Designing a minibinder against a Comamonas prophage protein

The target is the Mu-like prophage FluMu N-terminal domain-containing protein from Comamonas.

Target sequence: MAQPRNNTKASAFRKPKEAEGKALRVVAKRDGFRRAGREWHGATVVPTSELDDQQYLQLTTDPMLDAILVDLPAESASDSKTE

Starting binder sequence: GPYVSDKEMMERVLYALKNRDLNYLVREGFELIIDPEEPDMILLVKGNYLFFLAYDEFKGKWKLTMVDAKNGKVISLRYFYLDKIPQ

All structures and outcomes here are computed predictions rather than measurements, and real binding may differ.

The first variant changes L to S at position 50, in the binder's third strand, where the leucine rests against target F13 and L57. What verdict describes the predicted effect on binding? Improvement. The serine only grazes target S11, F13 and L57, while binder E38 gains a salt bridge to target R35. Removing bulk may let the binder settle more comfortably. This becomes the best design so far.

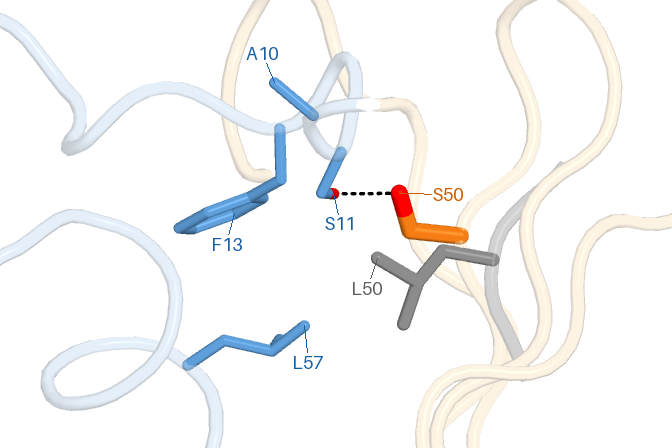
L to S at position 50 beside target A10, S11, F13 and L57, with the old side chain gray, the new one orange and target residues blue. Throughout, dashed lines are the polar contacts of just the one model drawn; only those that persist from model to model count as bonds in the text.

Now take V to R at position 45, V to A at 74 and L to Q at 77, all in strands. V45 lies against target S11, V74 brushes target T61, and L77 has no lasting contact. Would predicted binding suffer? No, it would hold about steady. R45 leans on target A12 and binder L43 reaches target L57, but binder K63 loses its hydrogen bond to the target's T61 backbone. Gains and losses may cancel, and the mutations are not kept.

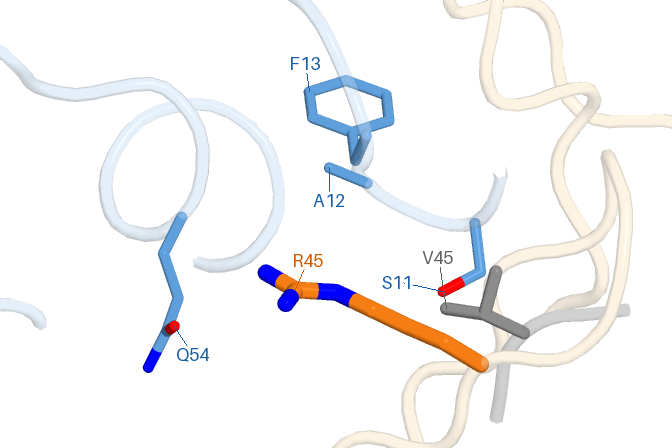
V to R at position 45, with target S11, A12, F13 and Q54.

The next variant combines E to R at position 37, G to Q at 47 and L to Q at 77. In the binder's loops, E37 forms a salt bridge with target R34 and G47 skims target A12; L77 makes no steady contact. Does predicted binding go up, down or stay flat? Roughly flat. R37 puts a positive charge near target R34, Q47 grazes target S11 and A12, and binder K63 again loses its hydrogen bond. The original salt bridge seems dispensable. Nothing is carried forward.

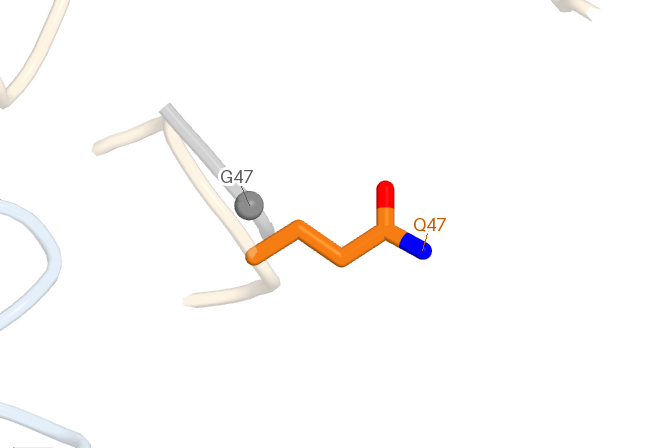
G to Q at position 47, with no target residue near enough to draw.

Consider E to N at position 31, A to E at 69 and L to K at 77. Of these strand residues, only A69 engages the target, touching A12 and F13 and sharing a backbone hydrogen bond with R14. What is the expected consequence for binding? Decline. N31 meets target K9, and E69 keeps the old contacts while adding hydrogen bonds to target S11 and A12, though binder L43 leaves target Q54. A charge beside target F13 may be costly, but no mutation is isolated. The variant is dropped.

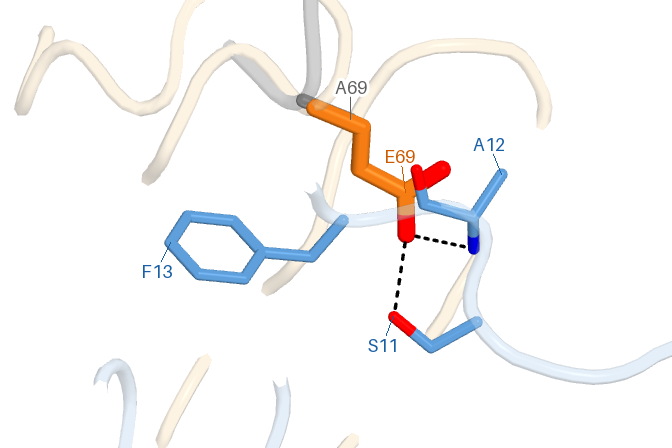
A to E at position 69, with target S11, A12 and F13.

Binder E38, in a loop, lies along target R35, pairs with its charge and hydrogen-bonds to the backbone of target A36 and G37. If E to K at position 38 were made, would modelled binding suffer? Yes, severely. The lysine merely brushes target A36. It can neither pair with arginine nor accept hydrogen bonds through its side chain, which probably explains the loss. E38 stays.

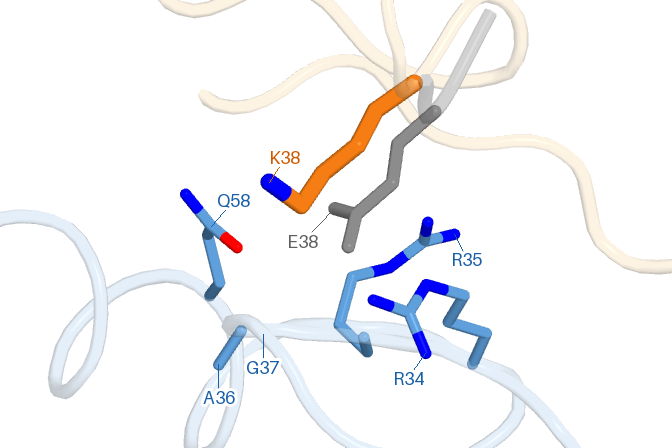
E to K at position 38, with target R34, R35, A36, G37 and Q58.

Next come D to Y at position 40, T to G at 65 and A to M at 69. Loop residue D40 forms a salt bridge with target R35; in the fourth strand, T65 touches target T61 and A69 meets target A12, F13 and R14. Is predicted binding up, down or flat? Far down, with no reliable placement of the binder. The lost charge, a strand loosened by glycine or crowding by methionine could each contribute. All are discarded.

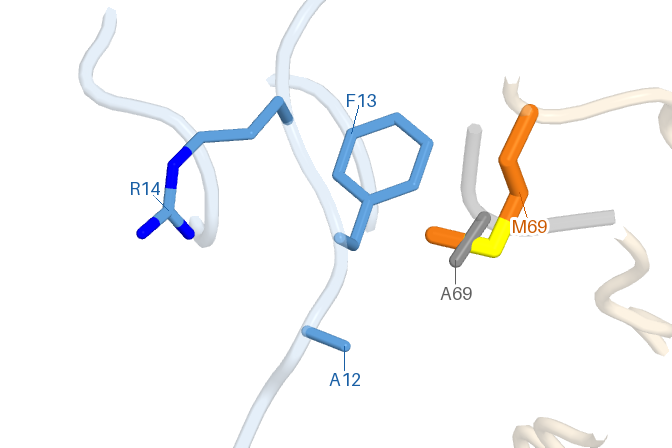
A to M at position 69, with target A12, F13 and R14.

Another variant makes G to Q at position 47, K to E at 70 and F to K at 80. G47 skims target A12, while strand residues K70 and F80 have no steady partner. Which word sums up the predicted change in binding? Improvement. The binder shifts: Q47 forms a backbone hydrogen bond with target A12, E70 grazes target S11, and K80 stays free. Binder E37, E57 and V74 settle against target R34, R30 and F13, respectively, while A69 loses its bond to target R14. The new fit may be responsible, but glutamine at 47 brought no gain with different companions, so credit belongs to the set. This is now the best design so far.

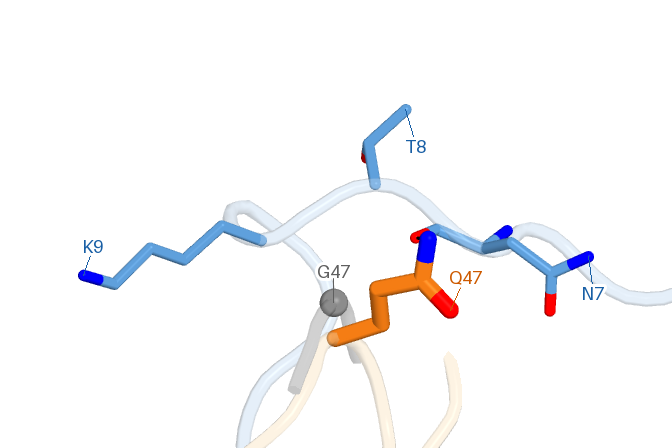
G to Q at position 47, with the old binder laid onto the new pose, near target N7, T8 and K9.

Try Y to W at position 3, T to I at 65 and L to T at 77. Y3, in a loop, rests on target R5, T65 touches target T61, and L77 has no regular partner. Would binding be expected to suffer? Yes, greatly. W3 loses target R5, I65 still touches target T61, and T77 remains free. Losing the tyrosine contact or the threonine hydroxyl may matter, though the contacts hardly explain so large a fall. The variant is set aside.

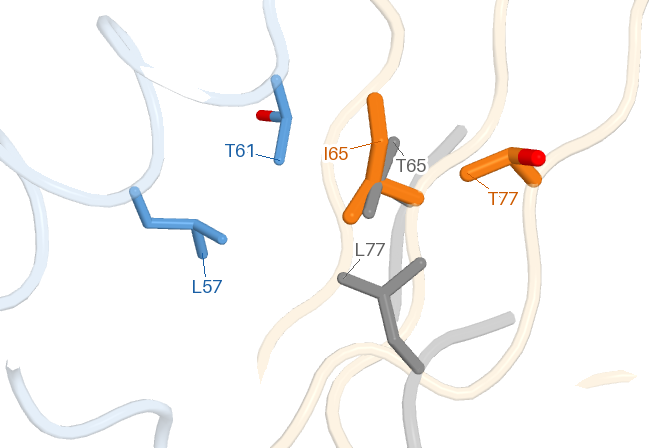
T to I at position 65 and L to T at 77, with target L57 and T61.

Now come E to W at position 38, E to K at 57 and Y to W at 81. E38 by now pairs with both target R34 and R35. Loop residue E57 pairs with target R30 and touches target M64, while Y81, in the fifth strand, brushes target P63. Up, down or flat for computed binding? Sharply down, with no dependable bound arrangement. Removing acids that face target arginines is the likeliest cause. None is kept.

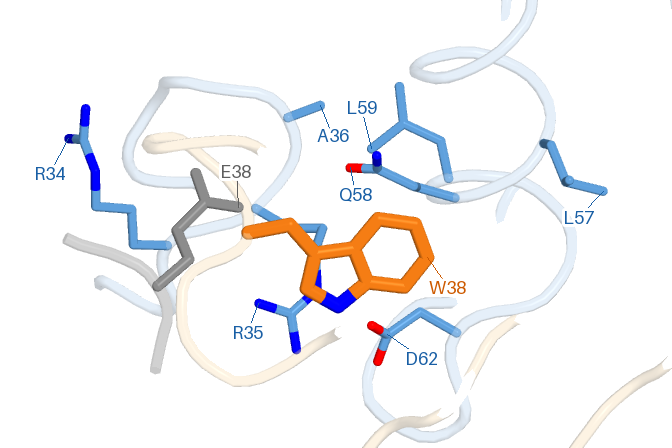
E to W at position 38, laid onto the earlier design's pose, with target R34, R35, A36, L57, Q58, L59 and D62.

Take M to Q at position 41, A to K at 54 and E to D at 57. On neighbouring strands, M41 lies against target R35 and Q58, and A54 against target P63; E57 meets target R30 and M64. What verdict fits the predicted effect on binding? Decline, and a steep one. The binder has no convincing position. Lysine may crowd the proline, glutamine is more polar than methionine, and aspartate has less reach, but these effects cannot be separated. The variant is dropped.

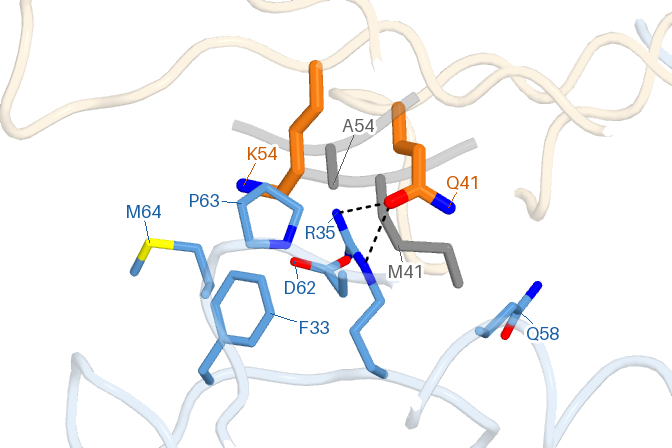
A to K at position 54 and M to Q at 41, with target F33, R35, Q58, D62, P63 and M64.

Binder E37 lies against target R34 and forms a salt bridge with it. With E to M at position 37, would predicted binding suffer? No, it would stay about level. Methionine keeps the contact without the charge. Together with the earlier arginine here, this suggests that position 37 needs no acid. The best design so far is unchanged.

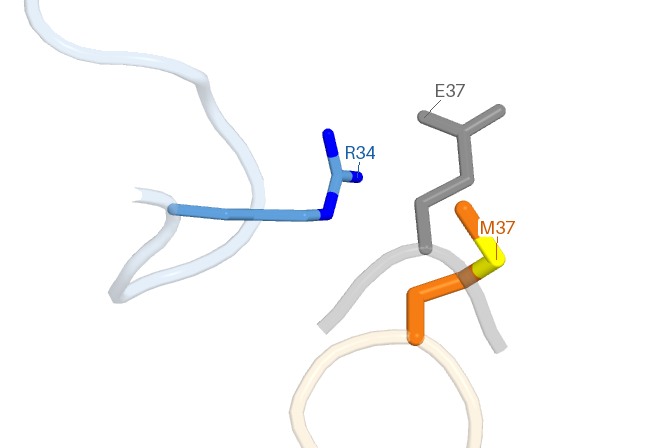
E to M at position 37, with target R34.

Consider E to I at position 38, D to E at 40 and D to L at 68. E38 holds the target's R34 to G37 stretch, D40 pairs with target R35, and D68, in the fourth strand, has no stable contact. Does expected binding go up, down or stay flat? Far down, and the complex cannot be placed with confidence. Losing E38 could suffice, so this says little about the other mutations. All are left behind.

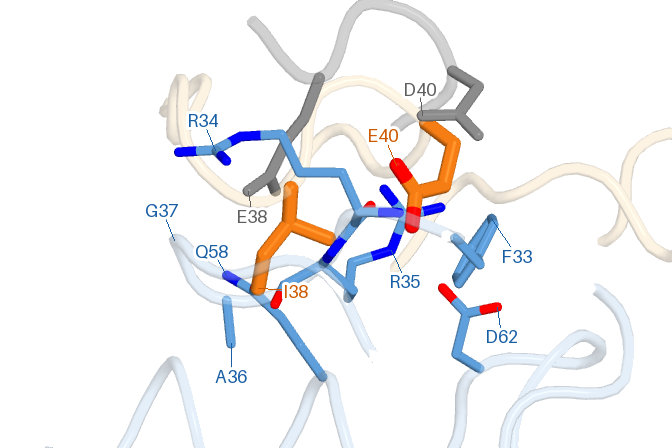
E to I at position 38 and D to E at 40, laid onto the earlier design's pose, with target F33, R34, R35, A36, G37, Q58 and D62.

Binder G72, in a loop, shares a backbone hydrogen bond with target R14. What does G to Q at position 72 do to predicted binding? Decline, by a wide margin. Q72 touches target F13 and bonds to the target's R14 backbone, but the binder moves. Its A69 gains target A12, while its L43 and F52 lose target Q54 and D62. This loop may need glycine's small size or backbone freedom. G72 stays.

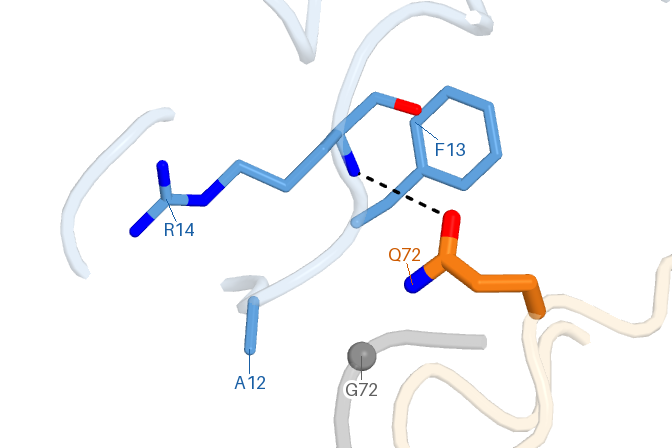
G to Q at position 72, with the old binder laid onto the new pose, near target A12, F13 and R14.

Next are Q to E at position 47, A to S at 69 and E to K at 70. Q47 bonds to the target's A12 backbone, A69 rests on target F13, and E70 grazes target S11. Would modelled binding suffer? No, it would remain much the same. E47 and S69 touch the target only lightly, K70 has no steady contact, and binder E37 eases off target R34. Neither the bond at 47 nor the acid at 70 appears essential. The variant is not adopted.

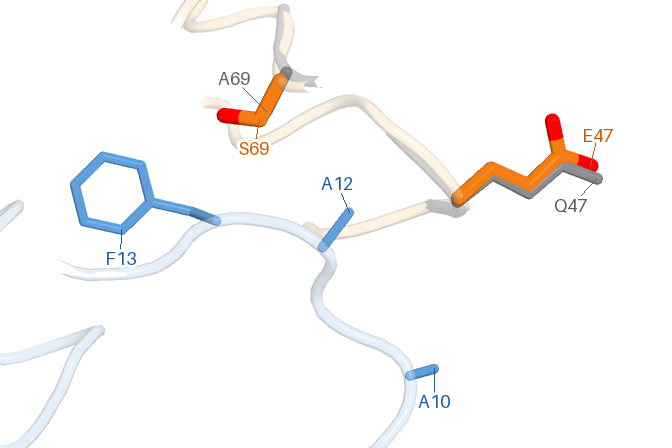
Q to E at position 47 and A to S at 69, with the old binder laid onto the new pose, near target A10, A12 and F13.

Another variant makes only E to V at position 38, where the glutamate pairs with target R34 and R35 and bonds to the backbone of target A36 and G37. Is predicted binding up, down or flat? Steeply down. Valine hardly reaches the arginines, and binder E37 slips off target R34, although D40 gains a hydrogen bond to target R35. Since valine is neutral, losing the carboxylate seems costly even without lysine's repulsion. E38 is retained.

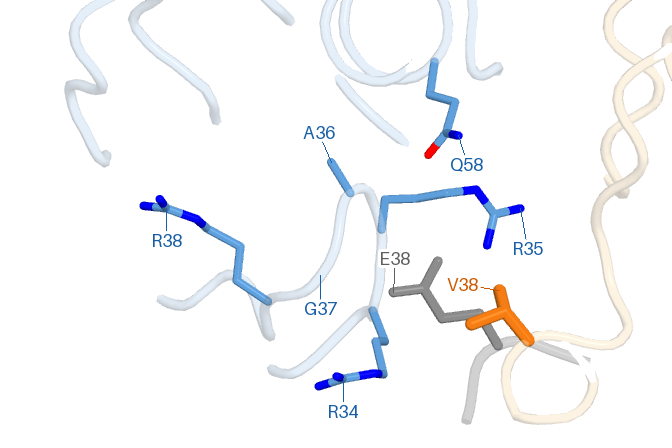
E to V at position 38, with target R34, R35, A36, G37, R38 and Q58.

Now take D to M at position 40, S to G at 50 and A to P at 69. D40 pairs with target R35, S50 grazes target F13 and L57, and A69 rests on target F13. Which word describes the computed effect on binding? Decline, a large one. M40 only brushes target R35, G50 skims target F13, and P69 forms a backbone bond with target R14. The binder shifts, bringing its L43 and V45 onto target F13 but loosening contacts with target R30 and R34. The lost salt bridge, or glycine and proline disturbing the strands, may be responsible. Nothing is kept.

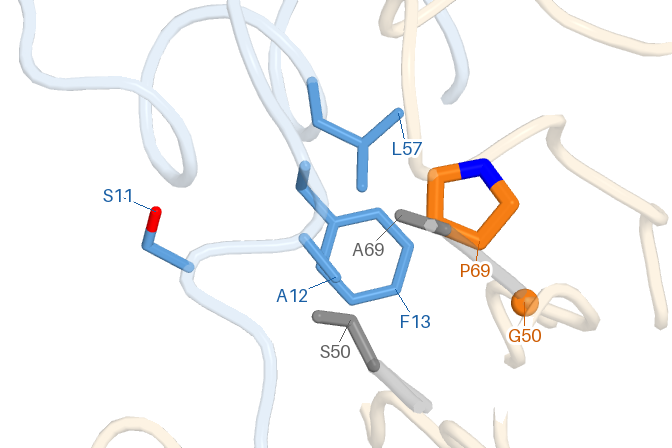
A to P at position 69 and S to G at 50, with target S11, A12, F13 and L57.

Consider A to T at position 54, K to L at 63 and V to A at 67, all in strands. A54 and K63 touch target P63, and V67 touches target F13. Would predicted binding suffer? Yes, badly. The binder repositions, with T54 hydrogen-bonding to target R35, L63 still on target P63 and A67 against target L57. Binder Q47 and S50 find new hydrogen bonds, but E37 and E38 lose their hold on target R34. The rearrangement probably costs more than the new bonds repay, and the variant is discarded.

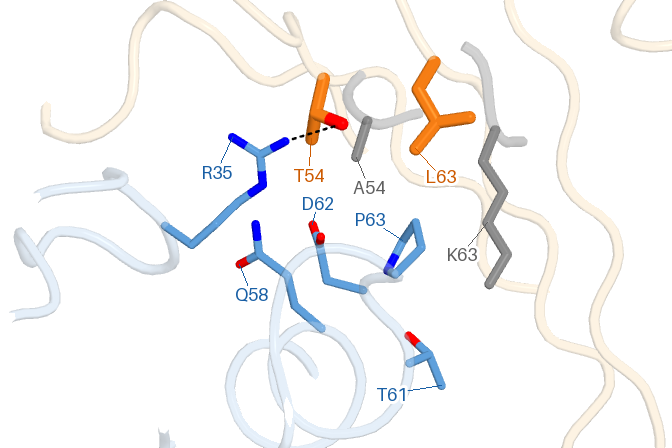
A to T at position 54 and K to L at 63, with target R35, Q58, T61, D62 and P63.

The overall best design carries L to S at position 50, G to Q at 47, K to E at 70 and F to K at 80. It is predicted to bind far better than the starting design, with a confidently modelled interface.

Final binder sequence: GPYVSDKEMMERVLYALKNRDLNYLVREGFELIIDPEEPDMILLVKQNYSFFLAYDEFKGKWKLTMVDAENGKVISLRYKYLDKIPQ

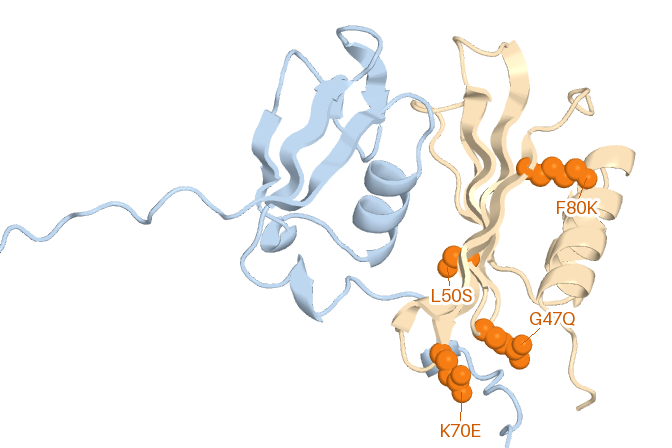
The final complex, with the target pale blue, the binder pale orange and side chains that differ from the start as orange spheres.

The predictions favor acidic side chains facing the target's arginines. The clearest case is binder E38, which pairs with target R34 and R35 and bonds to the backbone beyond them; every variant replacing it fares far worse. Binder D40 and E57, facing target R35 and R30, also look worth keeping, although they change only alongside other mutations. Position 37 tolerates losing its charge.

Elsewhere, the modelled interface rests on mostly nonpolar binder side chains: M41, L43 and F52 along the target's Q54 to D62 stretch, a small A54 against target P63, F58 against target K29 and M64, and V67, A69 and V74 around target F13. Binder Y3 and T65 add contacts with target R5 and T61. The predictions prefer serine to leucine at 50 and glycine to glutamine at 72. They argue against removing the acid at 38 and, less certainly, against large residues at 54 or 69 and glycine or proline in the contacting strands. Extra hydrogen bonds alone do not ensure better predicted binding, especially when the hold on the target's arginines loosens.